# Side chains at a nanobody's interface with a bacterial monooxygenase

The target, an antibiotic biosynthesis monooxygenase from Acetobacteraceae: MMSEPVYLTAIIEVAPQHADQADRAMQDCIAHSRKEKACQRYFIYRDLEKPGRFVANEIWASSEGLDAHSASPHFQALIATLKTLSAKIEIMKVSPIEPQA

The starting nanobody: QVQLQESGGGSVQPGGSLTLSCAASGYTVSDYANGWFRQAPGKENEGVAAIIALTDFTTYADSVKGRFTISRDNAKDTVYLRMNSLKPEDTAIYYCASARVNLRLVRIDEYWGQGTQVTVSS

Residues are numbered sequentially along each chain, without an antibody numbering scheme. Every structure and verdict here comes from computation, and no affinity has been measured.

The site is mostly helical, running from target Ser63 to Thr84, with an adjacent strand bearing Ile89, Ile91, Met92 and Lys93. The binder's CDR2 lies along target Pro73, Gln76, Ala77 and Ala80, its CDR3 spans helices and strand, and its framework meets target Lys83 and Thr84. Each variant is made from the running best, initially the starting nanobody, and compared with it.

## L54D/R104P

Q: What does L54D in CDR2 with R104P in CDR3 do?

A: The model finds binding about as likely as before, so the starting design stays. Binder position 54 has no steady contact as either residue. Pro104 gives up arginine's salt bridge to target Asp67, but packs against Leu66 and Asp67 and keeps the backbone hydrogen bond to Lys93. The salt bridge appears dispensable here.

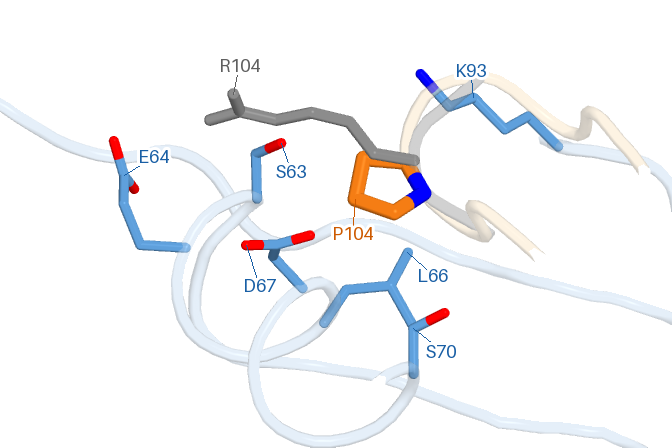
R104P near target Leu66, Asp67 and Lys93, with the old side chain gray, the new one orange and target residues blue. Here and below, any dashes link polar atoms that lie close in one sampled model; the discussion ignores those that don't recur across predictions.

## R104Y/V106Y

Q: How do two tyrosines in CDR3, R104Y/V106Y, fare?

A: This variant is far less likely to bind, by the model, and is dropped. Binder Arg104 and Val106 had met the target strand at Lys93, with valine also against Ile91. No reliable pose emerges for the tyrosines. Their rings may crowd the strand, though either could be responsible.

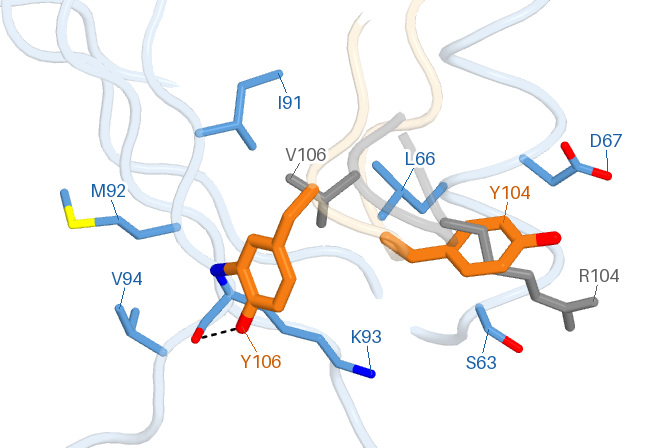
R104Y/V106Y with target Asp67, Ile91 and Lys93.

## I52P/L103E

Q: What about I52P in CDR2 with L103E in CDR3?

A: Predicted binding becomes less likely, and the pair is discarded. Binder Ile52 had rested on target Pro73, Gln76 and Ala77, and Leu103 among Leu66, Ser70, Phe75 and Ile91. The new complex is too uncertain to read. Burying a charge in that largely oily pocket is probably costly, and proline may also disturb CDR2.

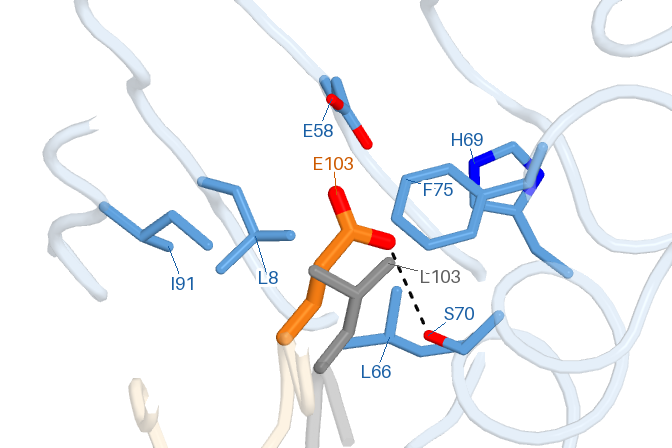
L103E with target Leu66, Ser70, Phe75 and Ile91.

## T59L/L103V

Q: What follows from T59L in CDR2 with L103V?

A: The model rates this variant less likely to bind, so it is set aside. Binder Thr59 had only grazed the target, around Ala80 and Thr84. Valine keeps position 103 hydrophobic, but may be too short to fill leucine's place against target Leu66 and Phe75. Without a dependable pose, that remains a guess.

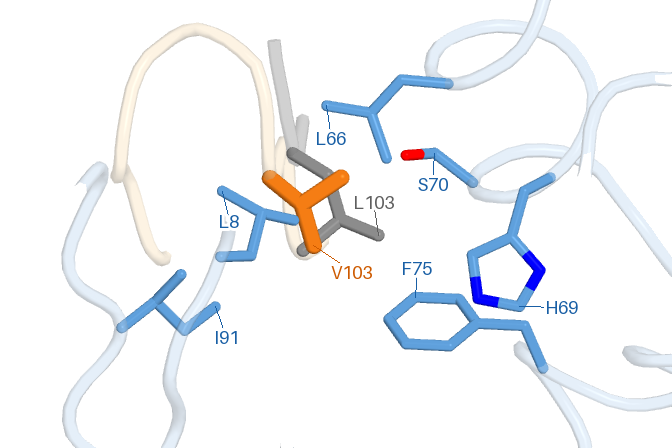
L103V with target Leu66, Phe75 and Ile91.

## V101R/L103Y

Q: How does CDR3 respond to V101R/L103Y?

A: Binding is far less likely in the prediction, and neither replacement is kept. Binder Val101 had packed against target Phe75 and Ile79, sharing Phe75 with Leu103. The model cannot place the variant with confidence. A long, charged arginine and a bulky tyrosine plausibly both misfit this nonpolar patch.

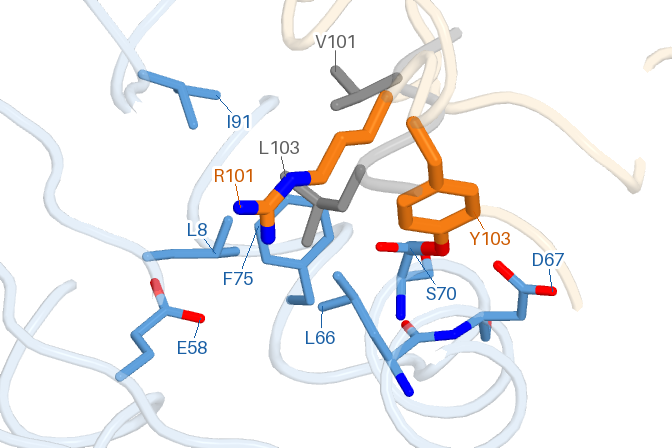
V101R/L103Y with target Leu66, Phe75 and Ile91.

## L103R/R104Q

Q: And if CDR3 carries L103R/R104Q?

A: It is less likely to bind, by the model, and the starting design remains. Again there is no trustworthy pose. Binder Gln104 cannot form a salt bridge with target Asp67, but neither could proline, so suspicion falls on the charged Arg103. The pocket seems to prefer leucine, although position 103 is never changed alone.

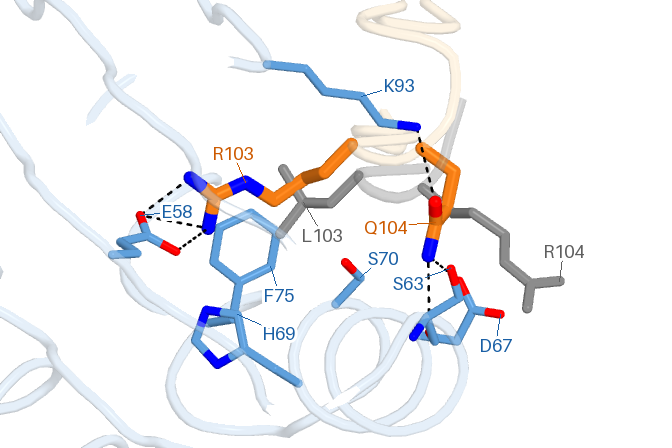
L103R/R104Q with target Asp67, Ser70 and Phe75.

## A33I/A99I

Q: What comes of A33I in CDR1 with A99I in CDR3?

A: The model judges this variant far more likely to bind, and it becomes the running best. Neither alanine had a steady contact. Binder Ile33 now reaches target Gln76, Ile79 and Ala80, while Ile99 packs against Lys83, whose long hydrocarbon stem suits a nonpolar partner. Together they seem to fill empty space along the helix.

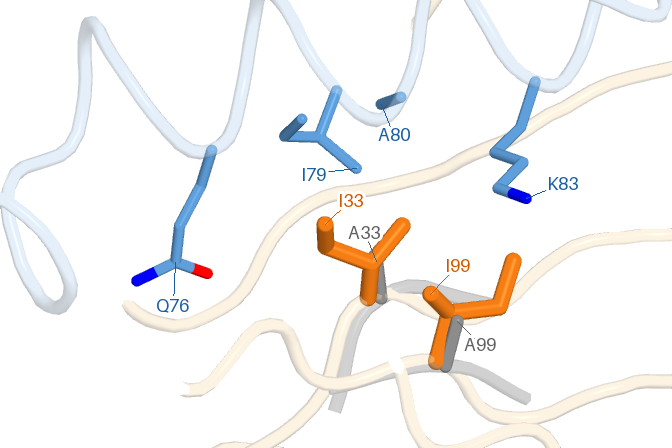
A33I/A99I with target Gln76, Ile79, Ala80 and Lys83.

## I33A/V106G

Q: What happens with I33A, restoring alanine, plus V106G?

A: This pair makes binding far less likely, by the model, and is rejected. Binder Ala33 only brushes target Gln76, and Gly106 scarcely reaches Ile91. CDR2 also loses packing on target Pro73, Ala77 and Ala80, although binder Phe37 gains Thr84. Thinning the contact with both helix and strand probably explains the fall.

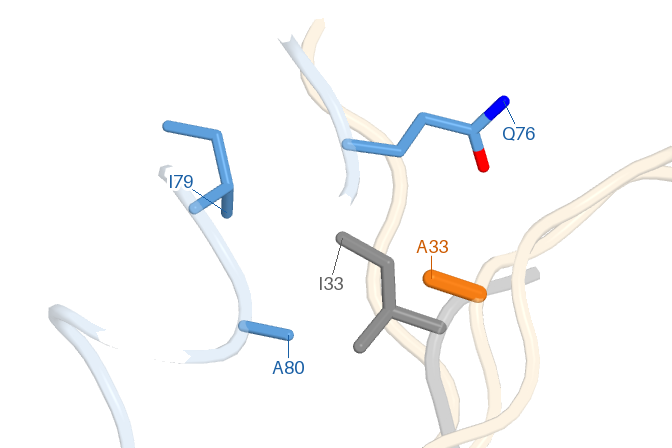
I33A with target Gln76, Ile79 and Ala80.

## A53P/F57Q

Q: Where does A53P/F57Q, both in CDR2, leave the design?

A: Its predicted chance of binding is essentially unchanged, so the running best stands. Binder Pro53, lacking a backbone NH, trades a hydrogen bond to target Gln76 for packing. Gln57 loses phenylalanine's contact with target Ala77, and other CDR2 packing recedes. Binder Gly47 gains a backbone hydrogen bond with target Thr84, which may compensate.

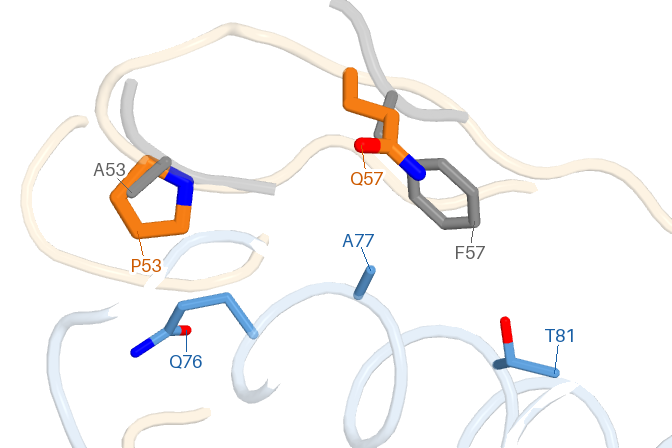
A53P/F57Q with target Gln76, Ala77 and Thr81.

## A50N/V106A

Q: What is the effect of A50N in CDR2 with V106A?

A: By the model, this variant is more likely to bind, and both replacements carry forward. Binder Asn50 keeps its contact with target Ala80 and adds a hydrogen bond to Thr84, as does binder Thr59. Ala106 touches target Met92 as well as Ile91 and Lys93, perhaps because a methyl group lets the loop sit closer. Either replacement could supply the gain.

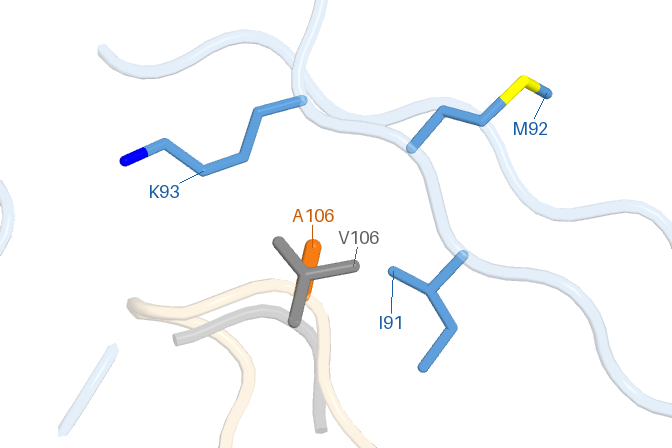
V106A with target Ile91, Met92 and Lys93.

## F57T/A106I

Q: How does F57T/A106I compare?

A: The modelled likelihood of binding falls sharply, and the pair is dropped. Binder Thr57 loses target Ala77, while Ile106 keeps Ile91 and Lys93 but loses Met92. Since Gln57 also lost Ala77 in a variant that held level, crowding at 106 is a reasonable suspect. The contacts alone do not explain so large a drop.

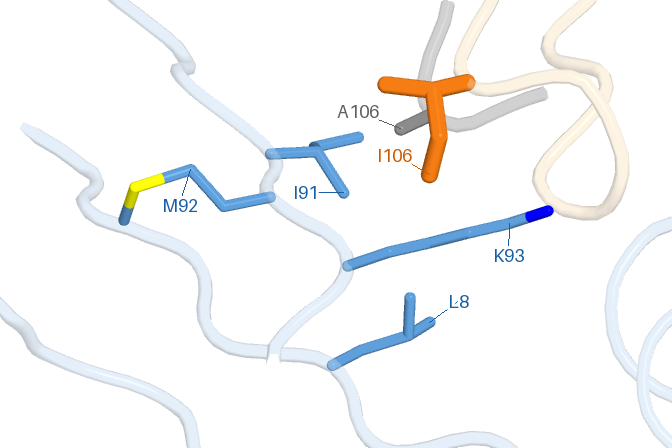
A106I with target Ile91, Met92 and Lys93.

## F57W/I99N

Q: What does F57W together with I99N bring?

A: Binding is neither more nor less likely, by the model, and the running best is unchanged. The larger ring of binder Trp57 covers target Ala80 as well as Ala77. Asn99 still packs against target Lys83 and adds a hydrogen bond to it. Binder Thr59 loses its contacts with target Thr81 and Thr84, possibly cancelling those additions.

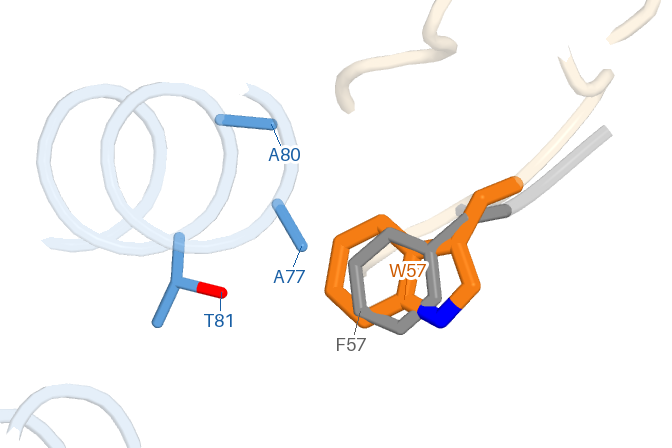
F57W with target Ala77, Ala80 and Thr81.

## S30N/I52A

Q: What results from S30N in CDR1 with I52A?

A: The prediction makes this variant more likely to bind, and it takes over as the running best. Binder position 30 has no steady contact either way, and Ala52 touches target Gln76 as isoleucine did. Elsewhere, binder Ala53 gains packing on Gln76, Leu54 reaches target Ala71, and Asp62 hydrogen-bonds to target Gln21, while the Ile33–Gln76 contact and the Thr59–Thr84 hydrogen bond go. A smaller residue at 52 may let CDR2 resettle, though its effect is not isolated.

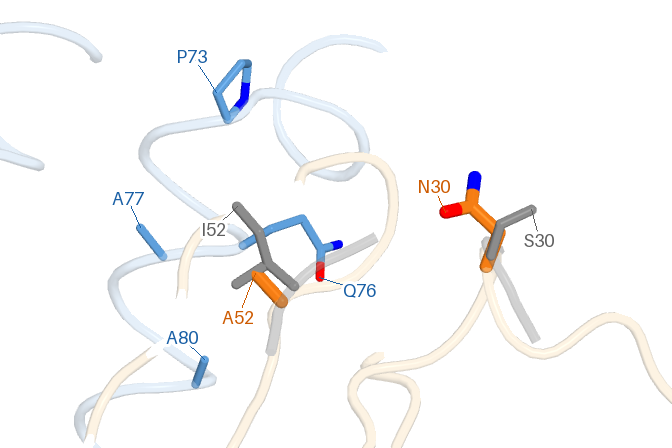
S30N/I52A with target Pro73, Gln76 and Ala77.

## F57L/E110R

Q: What about F57L with E110R in CDR3?

A: The model considers it less likely to bind, so it is not kept. Binder Leu57 still meets target Ala77, but Arg110 loses glutamate's salt bridge to target Lys83 and only skims Ile89. Binder Phe37 also leaves Lys83, while Asn50 shifts onto it from Ala80. Reversing the charge near that lysine is the likelier cause.

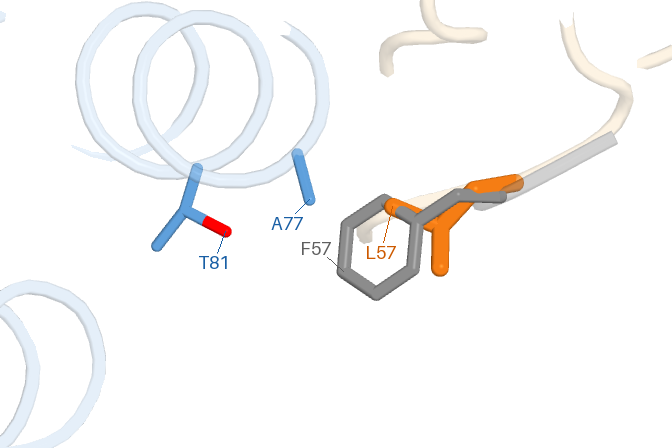
F57L with target Ala77 and Thr81.

## F57G/E110S

Q: How do the smaller residues of F57G/E110S fare?

A: Binding is again less likely by the model's estimate, and the running best holds. Neither binder Gly57 nor Ser110 makes steady contact, so both the packing on target Ala77 and the salt bridge to Lys83 disappear. New hydrogen bonds from binder Thr59 to target Ala80 and Thr84 apparently cannot make up for them. Both variants lacking Glu110 suggest that its charge matters.

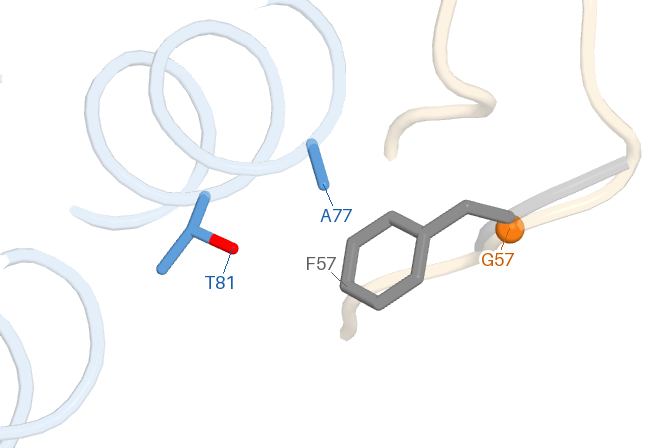
F57G with target Ala77 and Thr81.

## F57W/I108G

Q: What happens when F57W is paired with I108G in CDR3?

A: The variant is predicted to be less likely to bind and is discarded. Binder Trp57 again covers target Ala77 and Ala80. Gly108 abandons isoleucine's packing on target Ile89 and Ile91, and binder Arg104 stops packing against Asp67. Tryptophan was tolerated earlier, in a different setting, so uncovering the hydrophobic strand is the more probable cause.

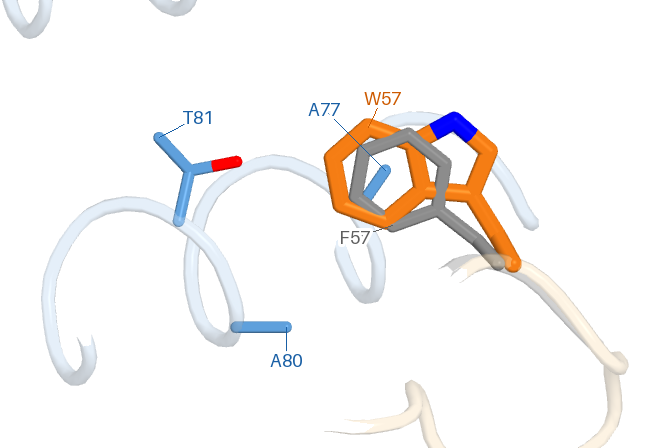
F57W with target Ala77, Ala80 and Thr81.

## The resulting design

The best design overall carries S30N/A33I/A50N/I52A/A99I/V106A. By the model, it is far more likely to bind than the starting nanobody, and its interface is predicted with confidence.

Its sequence: QVQLQESGGGSVQPGGSLTLSCAASGYTVNDYINGWFRQAPGKENEGVANIAALTDFTTYADSVKGRFTISRDNAKDTVYLRMNSLKPEDTAIYYCASIRVNLRLARIDEYWGQGTQVTVSS

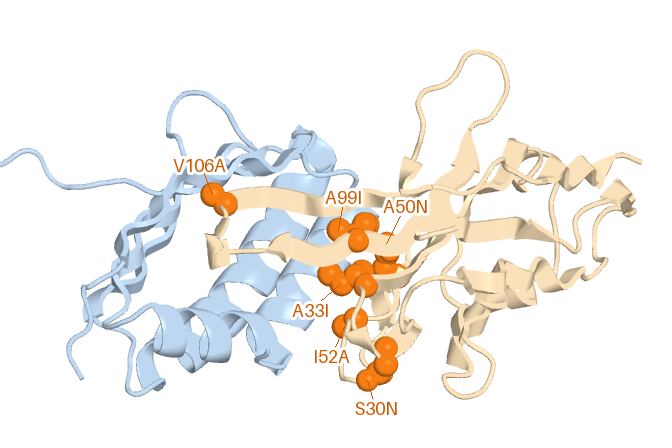
The whole final complex, with the target pale blue, the binder pale orange and the side chains that differ from the start as orange spheres.

## What this target wants

The predictions favor a fitted hydrophobic core, with binder Val101 and Leu103 around target Phe75, Ile33 against Ile79 and Ala80, and Ile108 on the strand's Ile89 and Ile91. Beside that strand, binder position 106 seems to want a small side chain: alanine appears in the best design, while variants with glycine, isoleucine or tyrosine fare much worse.

Target Lys83 is best met by an acidic binder Glu110 and a residue at 99 long enough to reach it, either isoleucine or asparagine. In CDR2, the model favors designs with a small residue at 52 and an asparagine at 50 that hydrogen-bonds to target Thr84. Positions 57 and 104 allow some latitude, with glutamine or tryptophan tolerated at the first and proline at the second.

Because the replacements come in pairs, these preferences are inferences. The predictions argue against charge or altered size in the Leu103 pocket, arginine at 101, glycine along the strand, and giving up the negative charge that faces target Lys83.